Designing a nanobody against Sm protein F

Let's begin with the surface that our nanobody covers on eukaryotic Sm protein F. It takes in the target's N-terminal loop, the helix that follows, and neighboring strands and loops, presenting a mixture of hydrophobic and polar side chains.

Here is the target: MAQLPLNPKPFLNGLTGKPVMIKLKWGMEYKGYLVSVDGYMNMQLANSEEFIDGTFTGNLGEILIRCNNVLYIRGVEDEDDGEDASMNT

And here is the starting nanobody: EVKLVESGGGLVQPGGSLRLSCAASGSSSIFDYMGWYRQTPGKQRDLVADISSGGSTNYGDSVKGRFTISRDNTKNTVYLQMNSLKPEDTAVYYCYGIDENYVLYWGQGTQVTVSS

The predicted pose of the binder on its target:
Amino acid sequence: MAQLPLNPKPFLNGLTGKPVMIKLKWGMEYKGYLVSVDGYMNMQLANSEEFIDGTFTGNLGEILIRCNNVLYIRGVEDEDDGEDASMNT
Amino acid sequence: EVKLVESGGGLVQPGGSLRLSCAASGSSSIFDYMGWYRQTPGKQRDLVADISSGGSTNYGDSVKGRFTISRDNTKNTVYLQMNSLKPEDTAVYYCYGIDENYVLYWGQGTQVTVSS
Repeated sequence: MAQLPLNPKPFLNGLTGKPVMIKLKWGMEYKGYLVSVDGYMNMQLANSEEFIDGTFTGNLGEILIRCNNVLYIRGVEDEDDGEDASMNT
Repeated sequence: EVKLVESGGGLVQPGGSLRLSCAASGSSSIFDYMGWYRQTPGKQRDLVADISSGGSTNYGDSVKGRFTISRDNTKNTVYLQMNSLKPEDTAVYYCYGIDENYVLYWGQGTQVTVSS
């Protein structure tokens, strides 16, 4: 039987509520919590931080990232600020 | 840096055919999933087709029977053969890939215009 296909919409829905890293085609990177994904696959991030060439450049709070600017998005496997388990470094 | 580069778009008459290609440059890693979304101005992105590294395919309802997705893992490339094209197939076609580390990549898009 065919495998359940993995495509962008279920992929992004699975990251909602979790920390992500998004790199834009223009080189900027944003780390934040993925709050929502709309039907155009635009993404709202909370507590966002901007990085340019790997260098932190500022806290931007809530931002909207248009899908057409995205090079890649991935989940961040580091500590979860929004969900606390017994954490060690 | 990994990039997805689409090609093969253009202007075609109704009933015609086009073949889109999307190659991953900057990496030799095979994507677990590759596929295509399309976007008409002012509308949401619609799934066109996707294919797993093992060859399993999935198609959007509006393109079943007319479009065929395939991939060449040795070239890290996905193809979309589009036949019996209709004006409603006019859109920007975006390649995507999901690698084994669950990173979602997007291409820049290629314009397909079906018009007499």

Every structure and outcome we discuss comes from computed models of the complex, and none is measured. Residues are numbered sequentially along each chain, without an antibody numbering scheme. Each variant is built on and compared with the best design so far, which we call the parent sequence.

Variant 1. We start with D99T in CDR3, and predicted affinity increases. Neither the aspartate nor the threonine keeps a steady hold on the target, although the binder's Tyr105 now rests against target Leu71. The replacement removes a negative charge, but the contacts offer no direct explanation for the gain. We carry D99T forward.

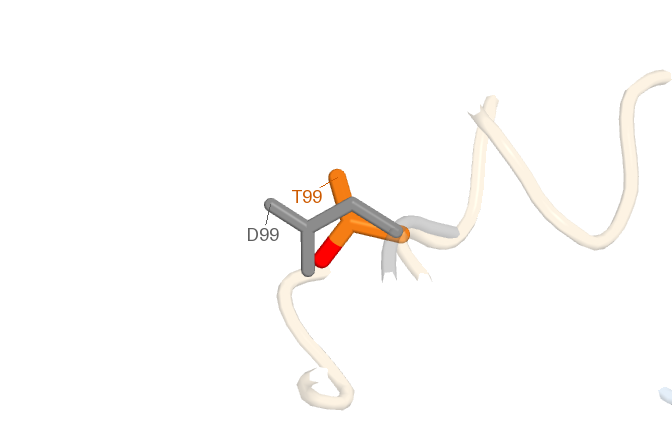
D99T, with the old side chain gray and the new one orange; target residues, blue in these close-ups, are too distant to appear here. In every panel, a dashed line is a polar contact in that particular model; a bond that most other predictions lack is treated as absent in the text.

Variant 2. Next is Y33F in CDR1, which is predicted to be tolerated, with no real gain. Tyrosine lies against target Leu4 and Leu6, while phenylalanine, lacking the hydroxyl, keeps only Leu6. Elsewhere, a hydrogen bond to the target's backbone is gained at Leu6 and another lost at Gly39, perhaps an even trade. The parent sequence stays.

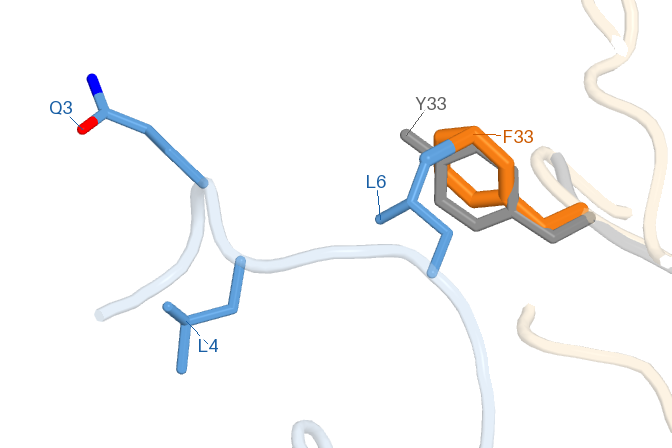
Y33F beside target Gln3, Leu4 and Leu6.

Variant 3. Y33I+Y105S is strongly disfavored by the calculation. Ile33 meets target Pro5 in place of Leu4 and Leu6, and the small Ser105 in CDR3 only grazes target Leu71 and Tyr72, which tyrosine covered. The binder's Trp106 also exchanges target Pro8 for Ile73. Losing two aromatic rings plausibly costs packing, but we cannot divide the blame between them.

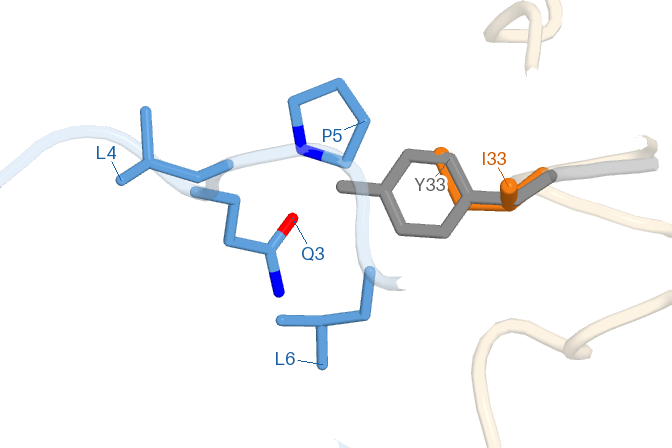
Y33I with target Gln3, Leu4, Pro5 and Leu6.

Variant 4. With S29T+D32L, predicted affinity is essentially unchanged. Neither CDR1 position engages the target consistently, before or after, which may be why even trading a charge for a hydrophobic group goes unnoticed. We keep the parent sequence.

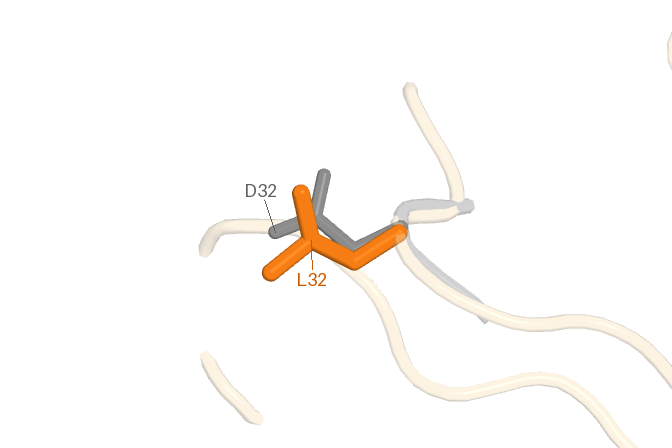
D32L, with no target residue near enough to draw.

Variant 5. Now take D32L+Y96S, a better predicted binder. In CDR3, Tyr96 lay against target Asn7 and Pro8, whereas serine just brushes Pro8. Leu32 reaches target Leu6, a hydrophobic pairing the aspartate never made, and the binder's Tyr33 picks up Asn7 and Pro8. The framework gives up hydrogen bonds to target Asn7 and Gly39. Perhaps removing the bulky ring lets CDR1 settle closer, although neither replacement is tested alone. Both enter the parent sequence.

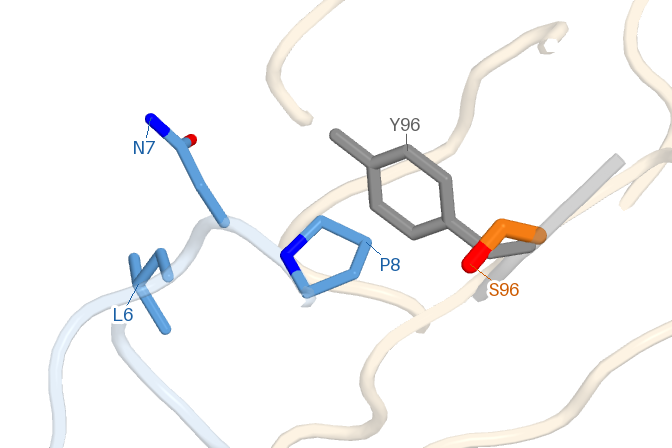
Y96S near target Leu6, Asn7 and Pro8.

Variant 6. Y33Q is favored by the calculation. Tyr33 was touching target Leu6, Asn7 and Pro8, and glutamine retains only Leu6, while the binder's Tyr102 gains target Gln3. So we have an improvement with less contact at the replaced position. A slimmer, flexible side chain may let the neighboring loop fit the target's N-terminus better. Gln33 is carried forward.

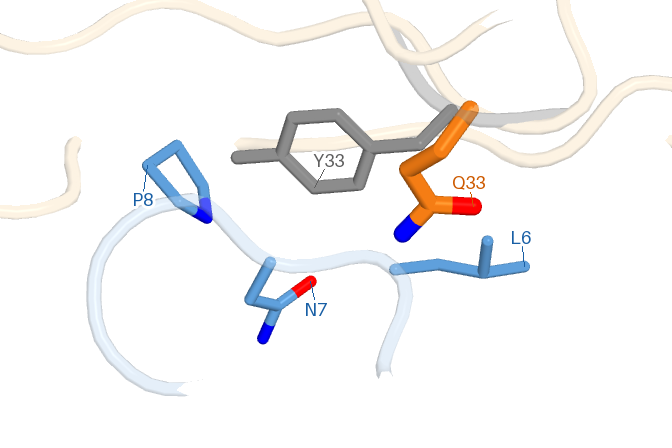
Y33Q alongside target Leu6, Asn7 and Pro8.

Variant 7. V103G+L104K, in CDR3, is predicted to be severely damaging. In the parent sequence, Val103 lies on target Tyr72 and Arg74. Leu104 nestles among target Pro8, Phe11, Leu12 and Ile73, and its backbone hydrogen-bonds to that of Ile73. The variant cannot be placed reliably on the target, so we have no new contacts to inspect. Glycine probably loosens this segment, and lysine would bring a charge into a hydrophobic pocket; either could be responsible.

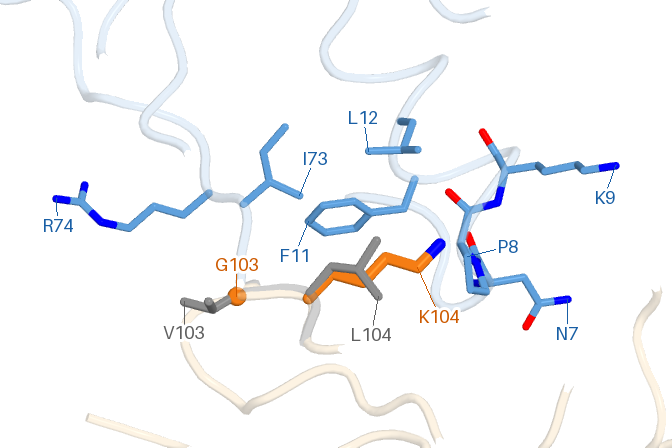
V103G+L104K laid onto the parent sequence's pose, near target Pro8, Phe11, Leu12, Ile73 and Arg74.

Variant 8. Moving to CDR2, D50F gives a poorer predicted binder. Aspartate scarcely reaches target Asn7, and phenylalanine presses against it, but the binder's Tyr102 loses target Gln3 and Leu6. A large nonpolar ring is an indifferent partner for an amide, and it may displace more useful contacts nearby. We retain Asp50.

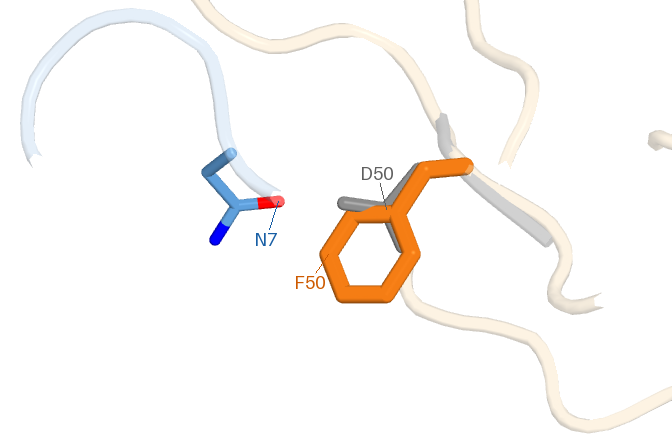
D50F next to target Asn7.

Variant 9. With L104W, predicted affinity decreases sharply. Tryptophan keeps leucine's pocket partners and the backbone bond to target Ile73, and even adds target Met41. Look further along the binder, though: Ile98 loses target Asn7, and Tyr102 loses Gln3 and Leu6. The likely reading is that accommodating so large a ring shifts the rest of CDR3.

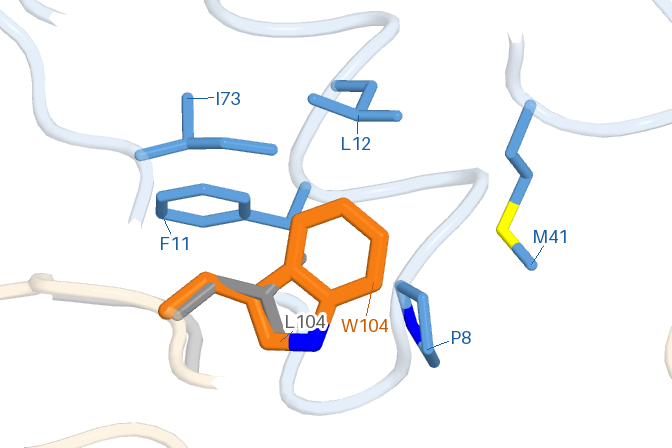
L104W among target Pro8, Phe11, Leu12, Met41 and Ile73.

Variant 10. Y105F is level with the parent sequence by the score. Both rings lie against target Tyr72, suggesting that the aromatic surface does the work and the hydroxyl adds little. Tyr105 remains.

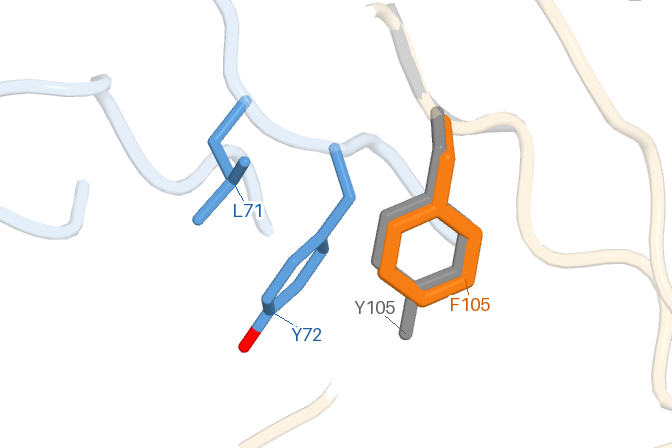
Y105F beside target Leu71 and Tyr72.

Variant 11. For V103I, the calculation shows no preference. Isoleucine touches target Tyr72 and Arg74 just as valine does. Both are branched, hydrophobic and well suited to an extended backbone, so the extra carbon apparently fits without contributing. We stay with valine.

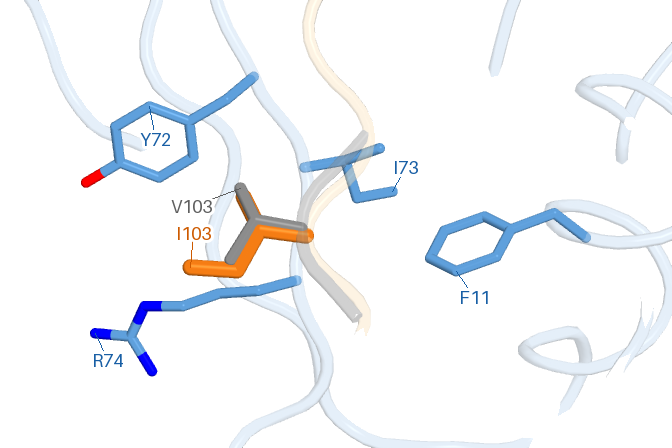
V103I with target Phe11, Tyr72, Ile73 and Arg74.

Variant 12. I98T, also in CDR3, leaves predicted affinity about where it was. Isoleucine contacts target Leu6, Asn7 and Phe11. Threonine lets go of Asn7 but adds a hydrogen bond to the backbone of Leu6, while the binder's Gln33 forms one with Asn7. Polar bonds seem to compensate for lost packing, and the parent sequence stands.

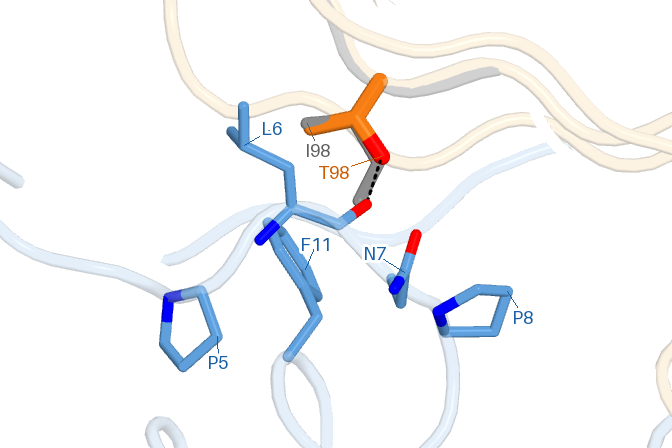
I98T near target Pro5, Leu6, Asn7, Pro8 and Phe11.

Variant 13. L104Y is inferior by the score. Tyrosine preserves the backbone bond and still meets target Pro8 and Phe11, but it loses leucine's packing against Leu12 and Ile73. The binder's Ile98 and Tyr102 shed the same contacts as they did with tryptophan. This pocket appears to suit a compact aliphatic side chain better than a large ring.

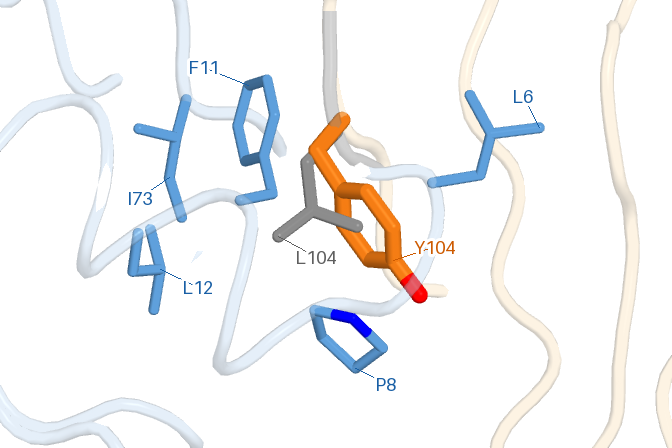
L104Y among target Leu6, Pro8, Phe11, Leu12 and Ile73.

Variant 14. V103A+L104T makes a far poorer predicted binder, and no trustworthy arrangement of the complex emerges. Alanine would offer less surface to target Tyr72 and Arg74, and threonine is shorter and more polar than the leucine it replaces in the pocket. Too little hydrophobic packing is a reasonable inference, though we cannot separate the two effects.

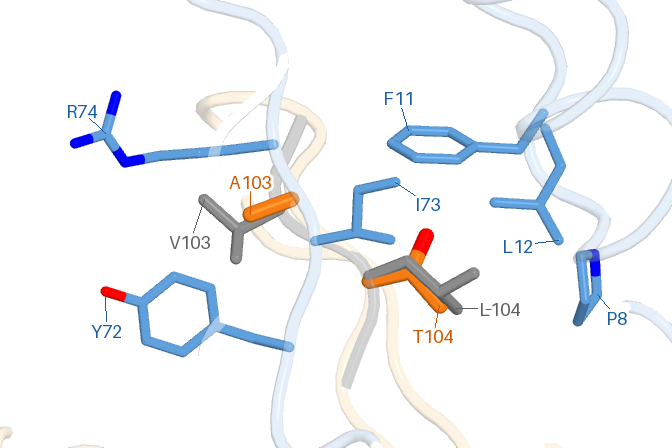
V103A+L104T superimposed on the parent sequence's pose, with target Pro8, Phe11, Leu12, Tyr72, Ile73 and Arg74.

Variant 15. Y105P is heavily disfavored by the calculation, and the nanobody's placement is again uncertain. The ring that rested on target Tyr72 is gone. Moreover, the flanking binder residues, Leu104 and Trp106, normally pair their backbones with target Ile73 and Leu71. Proline restricts backbone geometry and could well disrupt that pairing.

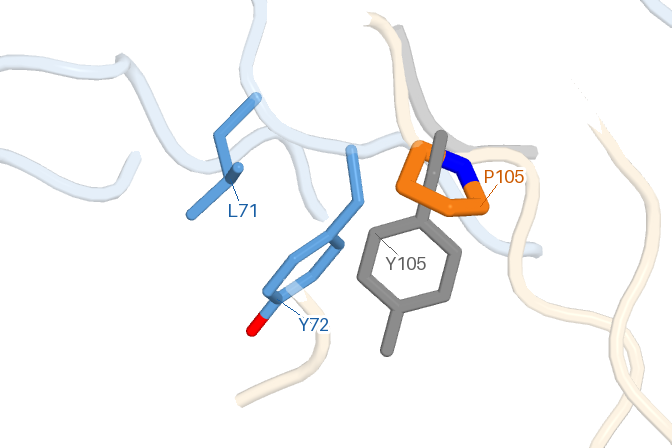
Y105P overlaid on the parent sequence's pose, beside target Leu71 and Tyr72.

Variant 16. With L32G+S96T, predicted affinity decreases. Glycine gives up leucine's contact with target Leu6, while Thr96 sits more fully against target Pro8 than serine did. Once more, the binder's Tyr102 loses Gln3 and Leu6. The hold on the target's N-terminal loop seems to suffer, but this pair alone cannot tell us which replacement is responsible. Neither is kept.

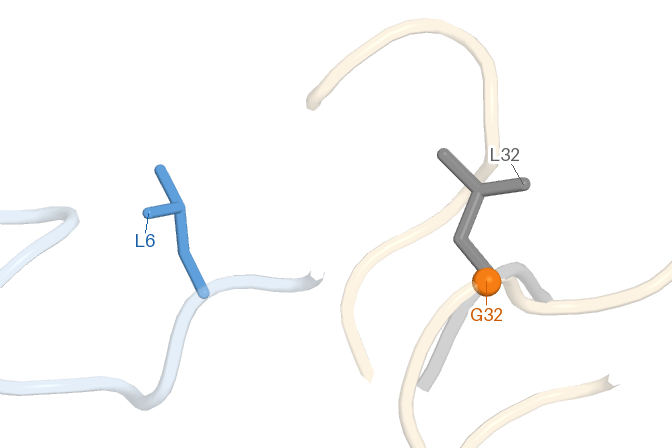
L32G next to target Leu6.

Variant 17. S96T by itself is predicted to be tolerated, without advantage. Like serine, threonine here only skims target Pro8, and Ser96 stays. This points to L32G as the likely source of the previous loss, at least in the company of Thr96.

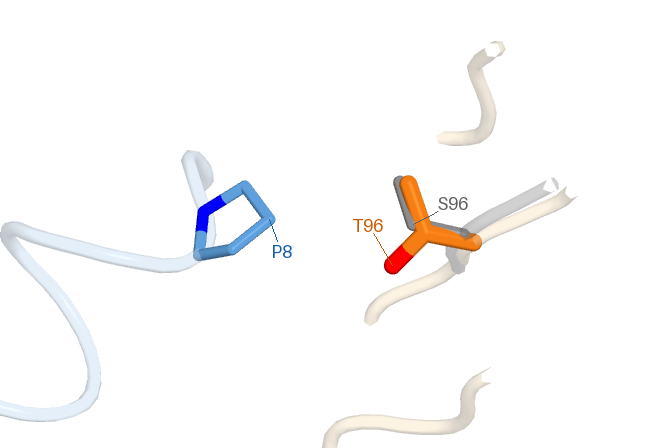
S96T near target Pro8.

Our best design, then, is variant 6, carrying D32L+Y33Q+Y96S+D99T. It is a far better predicted binder than the starting nanobody, and its interface is modelled with confidence.

Its sequence is: EVKLVESGGGLVQPGGSLRLSCAASGSSSIFLQMGWYRQTPGKQRDLVADISSGGSTNYGDSVKGRFTISRDNTKNTVYLQMNSLKPEDTAVYYCSGITENYVLYWGQGTQVTVSS

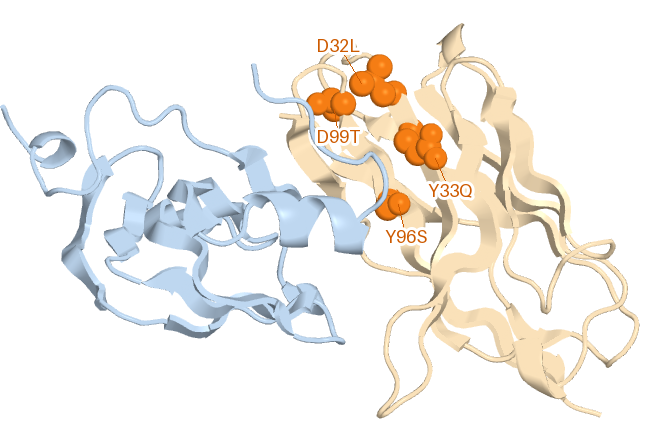
The whole final complex, with the target pale blue, the binder pale orange and the side chains that differ from the start as orange spheres.

So what does this target want from a binder? The predictions favor an extended segment whose backbone pairs with target Leu71 and Ile73, with leucine at binder position 104 filling the pocket of Pro8, Phe11, Leu12 and Ile73. On either side, they favor valine or isoleucine at 103 and tyrosine or phenylalanine at 105, both against target Tyr72. The framework's Trp106 and Arg45 cover target Met41 and Cys67, though neither is varied here.

Along the target's N-terminal loop, the predictions favor gathering the binder's Leu32, Gln33, Tyr102 and either isoleucine or threonine at 98 around Leu6, together with a small serine or threonine at 96 and threonine over aspartate at 99.

They disfavor large rings at 104, proline at 105, phenylalanine at 50, probably glycine at 32, and shrinking 103 while making 104 polar or charged. Above all, judge a new contact by what happens around it: in these models, added bulk repeatedly gains a contact locally while Tyr102 loses its hold on target Gln3 and Leu6, and predicted affinity falls.